Biochemist: The target is an inclusion body protein from Burkholderiales, or possibly one domain of it: MDTTKPSTSSTPNPALVTGEAQYGIDNPQTVVRILVDTEYVGSTAPTNNGVVGNGVFMMDNRASNGSTAEGNLELHTFAMNGDFIGFYIETVDPNSQNTVIIEGFEPLSGDVFTSAGMPVQVDTDGKIFVGQACVTGNATYRIKCKMVRNGLTQVSIPFMWDPFLTVN

The starting design is a 68-residue minibinder: EVYFDPDEGYLRIRVGSSTFHLFGYPDNPERFLLLARAALRALIDVTGDEELVAAAEKAEAEVEEALR

A model of the two together, with the target as the first chain:
Amino acid sequence: MDTTKPSTSSTPNPALVTGEAQYGIDNPQTVVRILVDTEYVGSTAPTNNGVVGNGVFMMDNRASNGSTAEGNLELHTFAMNGDFIGFYIETVDPNSQNTVIIEGFEPLSGDVFTSAGMPVQVDTDGKIFVGQACVTGNATYRIKCKMVRNGLTQVSIPFMWDPFLTVN
Amino acid sequence: EVYFDPDEGYLRIRVGSSTFHLFGYPDNPERFLLLARAALRALIDVTGDEELVAAAEKAEAEVEEALR
Repeated sequence: MDTTKPSTSSTPNPALVTGEAQYGIDNPQTVVRILVDTEYVGSTAPTNNGVVGNGVFMMDNRASNGSTAEGNLELHTFAMNGDFIGFYIETVDPNSQNTVIIEGFEPLSGDVFTSAGMPVQVDTDGKIFVGQACVTGNATYRIKCKMVRNGLTQVSIPFMWDPFLTVN
Repeated sequence: EVYFDPDEGYLRIRVGSSTFHLFGYPDNPERFLLLARAALRALIDVTGDEELVAAAEKAEAEVEEALR
């Protein structure tokens, strides 16, 4: 029964630390899902140099650890020190002709990743980035993304926003 | 808690200390339903709260019916 309960409760299960790395780039402890409404972001981001205030929806698996603003683009994730943190981006409409990718991360205030833990792309398509919480503290970070809109011509639209991260 | 009202175009999700509100687009009700479905699927994926999962799965089924 060592795999059933701990991922669904507020308490990590230290009894699961028994063999091959169970957590890592392939299985981060903190998971952040990012949903993008491509019509809204595509129409608003160009009017503000890529900075968006809506049309992006973030949720994580750390609400029981203190995360707030779930569903908001300024999600405040509360991760544990040492966590791998996975960022997964997708479009709201899975049948959309528009695609979204993460291009990178930029610390703005504080830096709980440091150079060693700064999120990096781990898939071929730019939809999955994984970093690591390397120091405790509070941070604001920027997620830089690109949308490709496909119509008669292909248009690239950069967009970005600034969520929060606390590492305990 | 998950509260879904497809006729008014409204979804409310409470998770931990957070309340997440989605309001419909009068000109594009399908877009609201797609957003609601995506949000509910993400919630099911990340939450460990069995009651919240059950509520989200029920609401997701209502969204799928409305999209049909």

Where do they meet?

Structural biologist: Every structure and binding effect here is a prediction and may be mistaken. The site centers on target strands carrying Leu35, Phe57 and Met59, bordered by charged Arg33, Asp37 and Glu70. The binder covers it mainly with its third strand and first helix. This design is our first baseline.

Biochemist: What's the binding verdict on Arg31Ala?

Structural biologist: Unfavorable: much weaker predicted binding. Binder Arg31, in the first helix, forms a salt bridge with target Asp37. Alanine has neither the charge nor the reach, and the variant finds no reliable placement, suggesting that this pair anchors the binder.

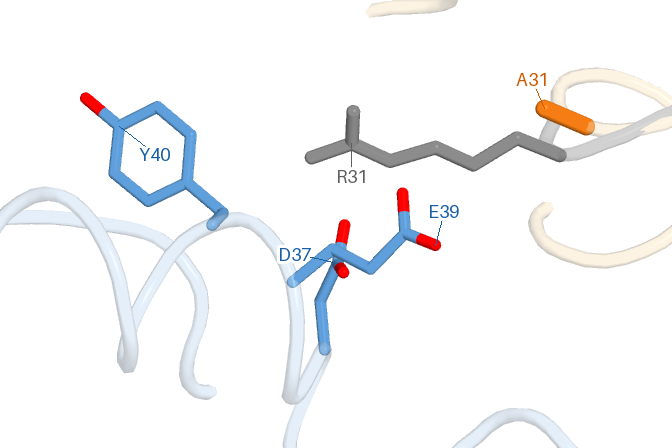
Arg31Ala laid onto the baseline pose near target Asp37, Glu39 and Tyr40, with the old side chain gray, the new orange and target residues blue. Only one of the repeated predictions is pictured each time, with dashes for its possible hydrogen bonds; the text follows the consensus of the predictions, so the two can differ.

Biochemist: Is Gly48Thr likely to harm binding?

Structural biologist: Yes, likely harmful. Neither residue holds a lasting target contact from this binder loop, so contacts don't explain it. Perhaps the loop tolerates a beta-branched side chain poorly.

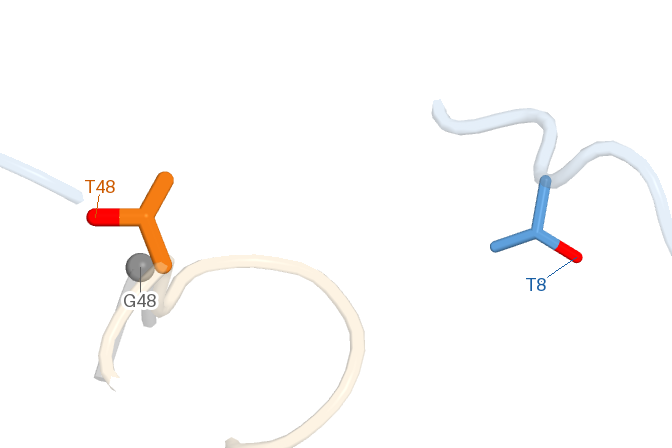
Gly48Thr with target Thr8.

Biochemist: Is my colleague right that Phe20Tyr/Arg31Phe binds more poorly than the baseline?

Structural biologist: Yes, far more poorly in the prediction, with no dependable pose. Binder Phe20, on the third strand, lies against target Phe57, Met59 and Gly71, where a hydroxyl might fit badly. But losing the Arg31 salt bridge could be enough by itself.

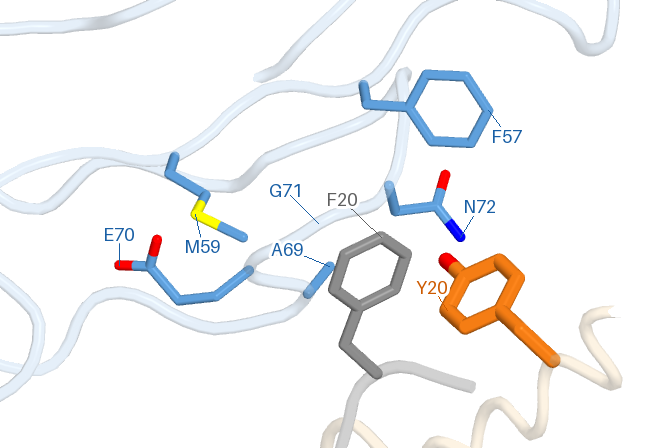
Phe20Tyr laid onto the baseline pose near target Phe57, Met59 and Gly71.

Biochemist: Is Tyr25Phe/Leu34Asn/Asp45Ile worth synthesizing for tighter binding?

Structural biologist: No, it is expected to bind worse. Binder loop residue 25 loses its faint touch on target Asp37. In the first helix, Asn34 only grazes target Val92 and Asp93, where leucine rested on Asp93. Ile45 still meets target Arg33 but cannot keep aspartate's salt bridge. Any of these could contribute.

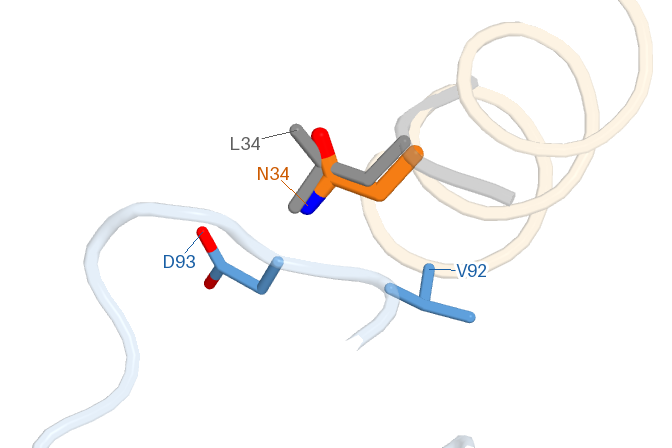
Leu34Asn with target Val92 and Asp93.

Biochemist: Does Ser18Ala/Tyr25Asp/Gly48Pro leave binding better or worse?

Structural biologist: Much worse, as modelled, with no convincing pose. Binder Ser18, on the third strand, hydrogen-bonds to the backbone of target Ala69 and Glu70, and alanine lacks its hydroxyl. Asp25 may repel target Asp37, and proline restricts the loop. The effects can't be separated.

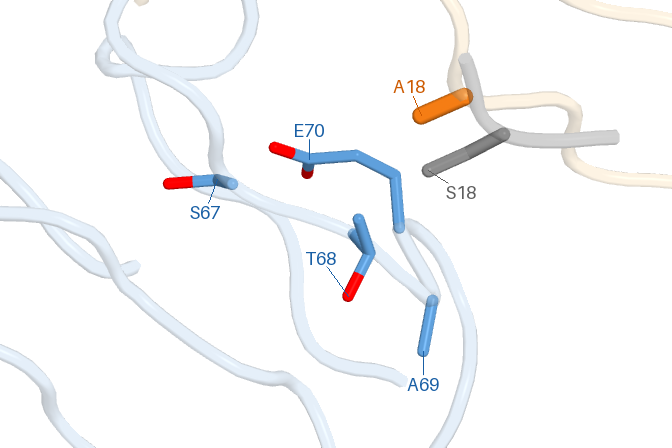
Ser18Ala with target Ala69 and Glu70.

Biochemist: So if I introduce Leu35Phe/Leu43Ser, does binding go down?

Structural biologist: Yes, predicted binding drops sharply, and the placement becomes uncertain. In the first helix, binder Leu35 nestles against target Phe57 and Val92, while Leu43 brushes target Met59. A rigid ring might crowd the first spot, and serine removes hydrophobic surface from the second.

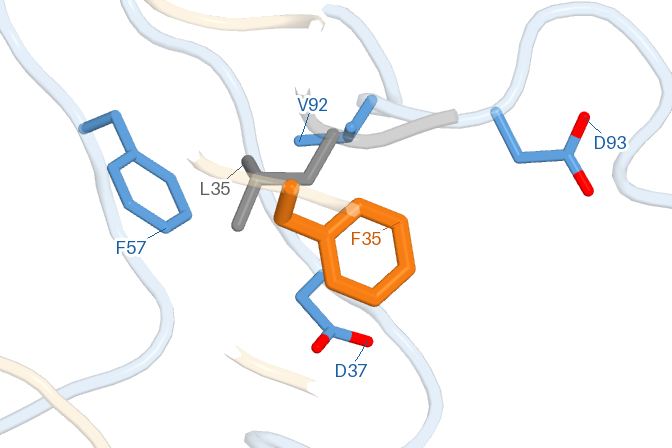
Leu35Phe with target Phe57 and Val92.

Biochemist: What's the verdict on Val46Arg?

Structural biologist: Strongly unfavorable in the prediction, with no settled pose. Binder Val46, late in the first helix, sits against target Asp60 and Asn61. Despite that nearby acid, arginine is probably too long, and it may be repelled by target Arg33.

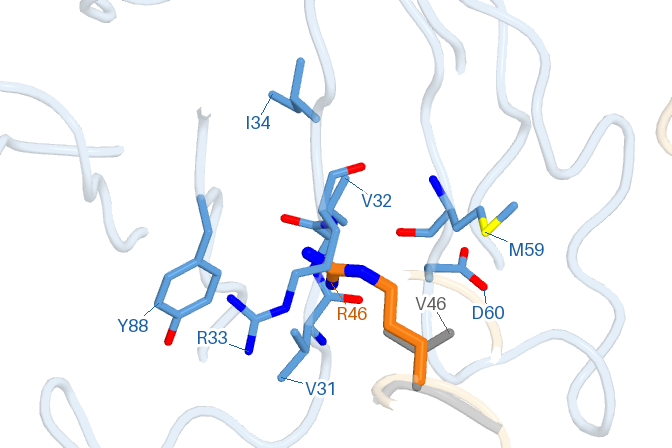
Val46Arg laid onto the baseline pose near target Val31, Arg33, Met59 and Asp60.

Biochemist: Is Phe20Gln likely to be harmful?

Structural biologist: No, likely beneficial, and it becomes the baseline. Glutamine gives up the ring's packing on target Phe57, Met59 and Gly71 and just skims Ala69. The binder shifts, losing its Ser18 hydrogen bonds, while its Tyr25, Arg31 and Leu35 gain contacts with target Tyr40, Glu39 and Asp37, respectively. The benefit seems to come from this repositioning.

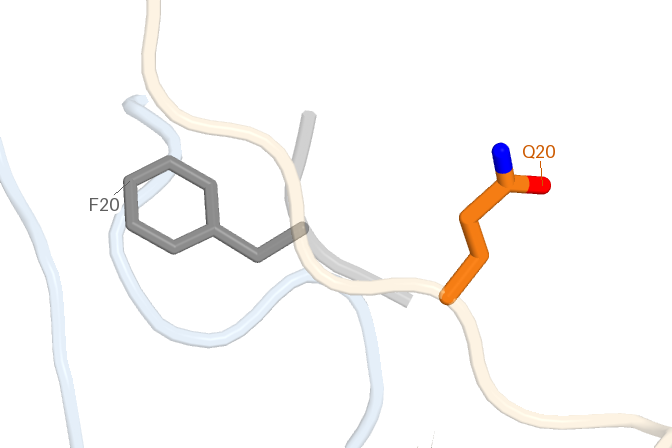
Phe20Gln with the old binder laid onto the new pose, and no target residue close enough to draw.

Biochemist: My colleague expects Leu22Val/Leu33Ala/Ala39Leu to bind more poorly. True?

Structural biologist: Yes, the computed loss is large. Binder Val22, on the third strand, gains packing on target Phe57 and Gly71, and helix residue 33 stays off the target. Leu39 extends alanine's contact with target Phe57 to Leu35 and Met59. Yet binder Arg31 loses its packing on target Glu39, and binder Leu35 leaves Asp37. Added bulk may disturb the helix's seating.

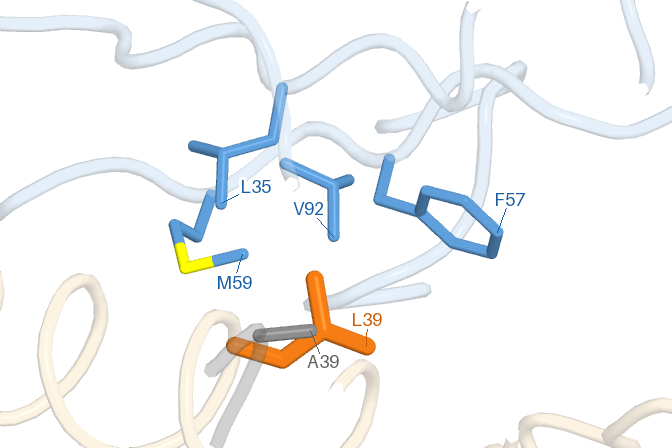
Ala39Leu with target Leu35, Phe57, Met59 and Val92.

Biochemist: Is Arg31Glu/Thr47Ile worth making?

Structural biologist: No, it probably binds far worse, and no pose is trustworthy. Binder Arg31 now bridges target Asp37 and Glu39, so glutamate would face two like charges. That is the likelier cause, although loop residue Thr47, lightly touching target Asp60, Asn61 and Ala63, changes too.

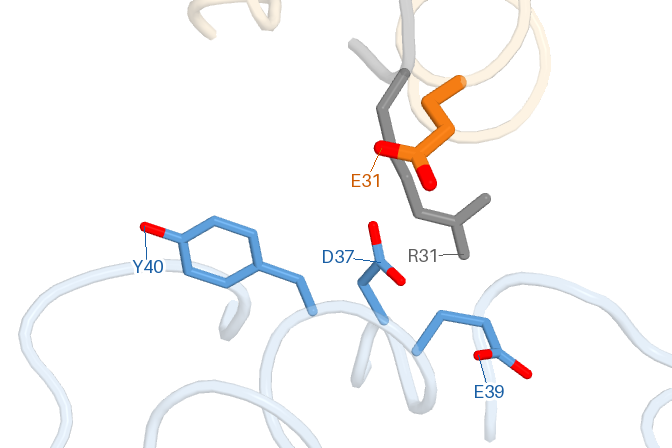
Arg31Glu with target Asp37, Glu39 and Tyr40.

Biochemist: Tell me whether Tyr25Gly leaves binding better or worse.

Structural biologist: Far worse, by prediction, with no clear docking. In this baseline, binder Tyr25 hydrogen-bonds to target Asp37 and lies against Tyr40, Asn54, Gly55 and Phe57. Glycine supplies neither ring nor hydroxyl and may also loosen the loop.

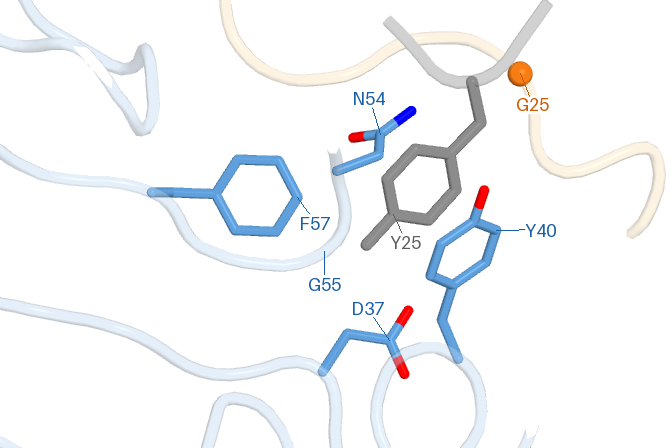
Tyr25Gly with target Asp37, Tyr40, Asn54, Gly55 and Phe57.

Biochemist: If I introduce Ser18Arg/His21Thr/Leu43Phe, does binding drop?

Structural biologist: Yes, steeply in the model, leaving no credible pose. On the binder's third strand, Ser18 currently has no stable contact and His21 only grazes target Ala69 and Glu70. Binder Leu43 presses on target Met59 and Glu70, where phenylalanine may be too bulky, but no mutation is isolated.

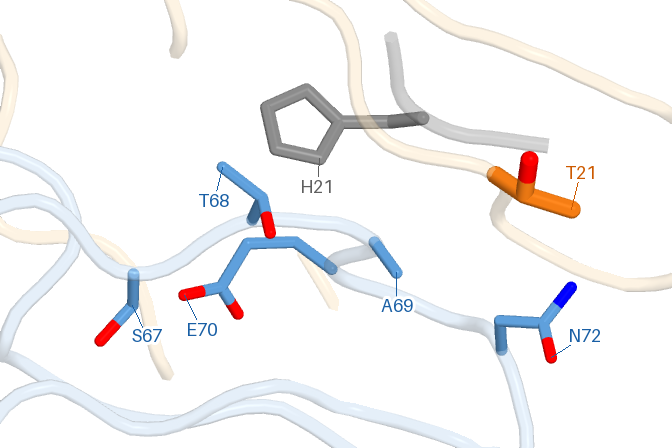
His21Thr laid onto the baseline pose near target Ala69, Glu70 and Asn72.

Biochemist: And the verdict on Gly48Asp?

Structural biologist: Indifferent: no real predicted change, so the baseline stays. Where glycine made no lasting contact, aspartate meets target Asn61, Arg62 and Ser64 and hydrogen-bonds to Ala63 and Ser64. Binder Asp49 loses its own bond to Ser64, which may offset the gain.

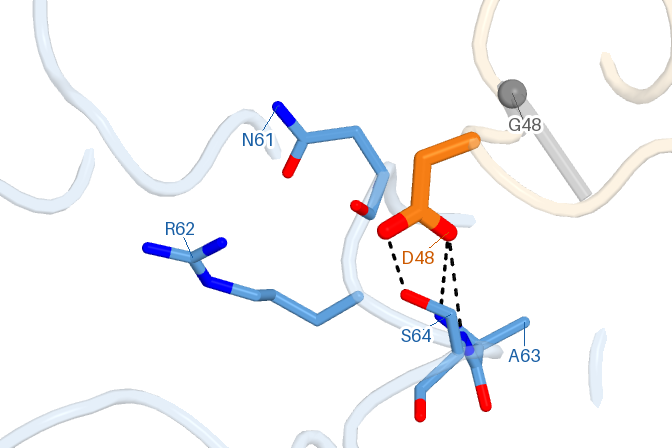
Gly48Asp with target Asn61, Arg62, Ala63 and Ser64.

Biochemist: Is Leu35Met/Leu43Phe likely to hurt?

Structural biologist: Yes, likely very harmful, and the pose is undetermined. Binder Leu35 contacts target Asp37 and Val92, and Leu43 contacts Met59 and Glu70. Both variants carrying Phe43 fare badly, which casts suspicion on that ring without settling it.

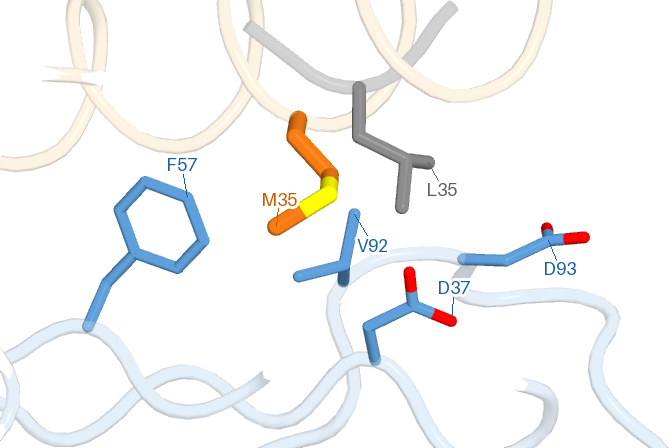
Leu35Met with target Asp37, Phe57 and Val92.

Biochemist: Does Gly48Asp/Lys58Arg bind more poorly, as my colleague thinks?

Structural biologist: No, predicted binding is comparable, and we keep the baseline. Binder Asp48 again takes over from Asp49 at target Ser64, and binder Val46 loses target Val31. Residue 58, in the second helix, stays clear of the target either way.

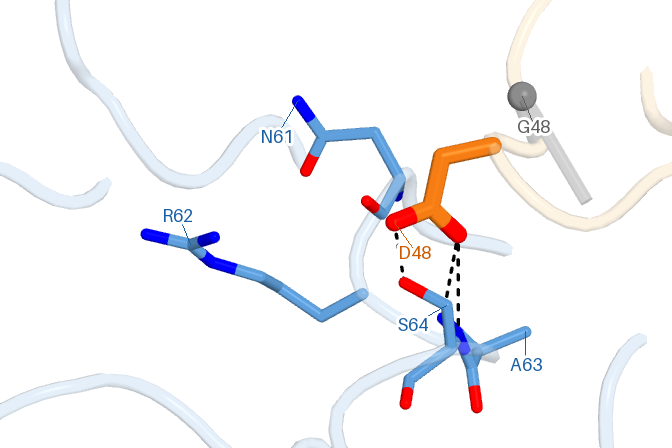
Gly48Asp with target Asn61, Arg62, Ala63 and Ser64.

Biochemist: Is Gln20Phe/Leu35Met/Ala42Val worth synthesizing?

Structural biologist: Yes, it is predicted to bind better and becomes the baseline. Binder Phe20 returns to target Phe57 and Gly71, while Met35 keeps Val92 but leaves Asp37. In the first helix, Val42 adds target Arg33 and Phe57 to alanine's contacts with Leu35 and Met59. The binder shifts, regaining Ser18 hydrogen bonding while Tyr25 loses its bond to target Asp37. Fuller hydrophobic packing may explain the gain, though the three share the credit.

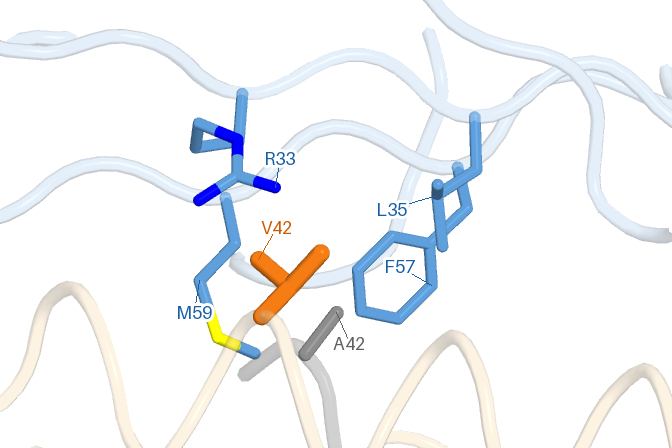
Ala42Val with target Arg33, Leu35, Phe57 and Met59.

Biochemist: Better or worse with Ser18Arg/Ala39Leu/Lys58Arg?

Structural biologist: Much worse, as computed. Binder Arg18 trades serine's bonds to the target's Ala69 and Glu70 backbone for a Glu70 salt bridge and a bond to Asp60's backbone. Leu39 reaches beyond target Phe57 to Leu35 and Val92, and Arg58 stays uninvolved. The pose moves, taking binder Phe20 off Phe57. As before, leucine at 39 may wedge the surfaces out of register.

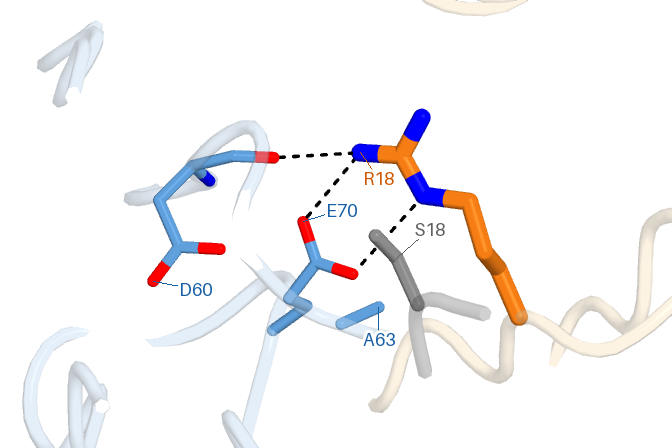
Ser18Arg with the old binder laid onto the new pose, near target Asp60, Ala63 and Glu70.

Biochemist: So with His21Thr/Gly48Asp, does binding go down?

Structural biologist: No, predicted binding goes up, and both mutations are kept. Neither old residue held a stable contact. Binder Thr21 pairs backbone to backbone with target Glu70, perhaps helped by threonine's preference for strands, and Asp48 hydrogen-bonds to target Ala63 and Ser64. The pose shifts, bringing binder Phe20 onto target Met59 and Leu22 onto Phe57. Asp48 alone was neutral on an earlier baseline, so Thr21 or the combination may matter.

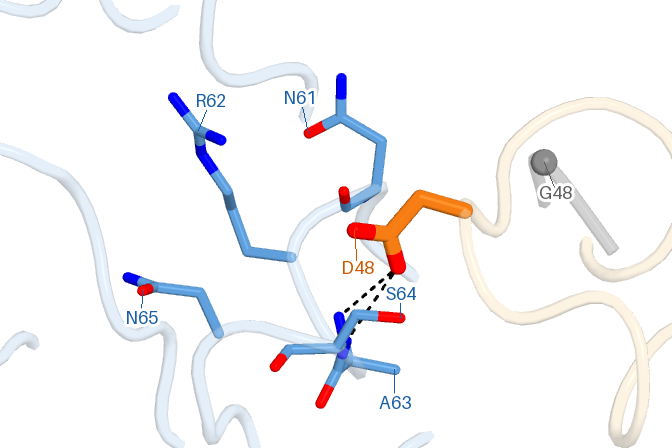
Gly48Asp with target Asn61, Arg62, Ala63, Ser64 and Asn65.

Biochemist: Which design is best overall?

Structural biologist: That last one, carrying His21Thr/Leu35Met/Ala42Val/Gly48Asp, with Phe20 restored. It is predicted to bind far better than the start, with a well-defined interface: EVYFDPDEGYLRIRVGSSTFTLFGYPDNPERFLLMARAALRVLIDVTDDEELVAAAEKAEAEVEEALR

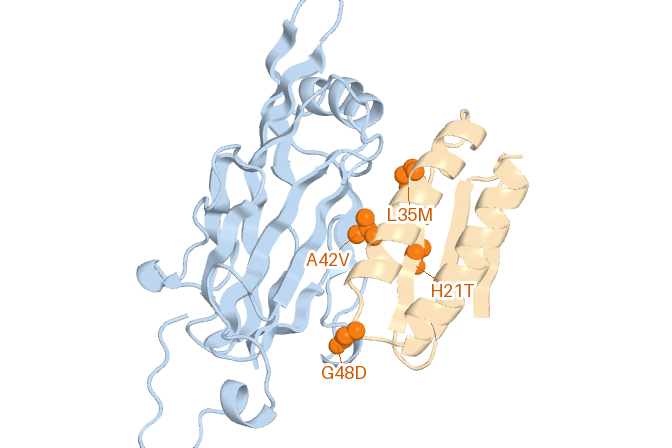
The final complex, with the target pale blue, the binder pale orange and side chains differing from the start as orange spheres.

Biochemist: What does this target want from a binder?

Structural biologist: The predictions favor a hydrophobic center with matched polar edges. Binder Phe20, Leu22, Met35, Val42, Leu43 and Val46 cover the patch around target Leu35, Phe57, Met59 and Val92, though position 20 accepts glutamine in another pose. Binder Thr19 and Thr21 pair with the backbone of target Glu70.

At the edges, they favor arginine at binder 31 for target Asp37 and Glu39, tyrosine at 25 for Asp37 and Tyr40, an acid at 45 for Arg33, and aspartate at 48, alongside Thr21, for the Ala63 and Ser64 backbone.

They disfavor removing the side chains at binder 31 or 25, arginine at 46 and threonine at 48. Arg18, Leu39 and Phe43 are also suspect, though seen only in combinations. Extra contacts appear to help only when the whole binder remains well seated.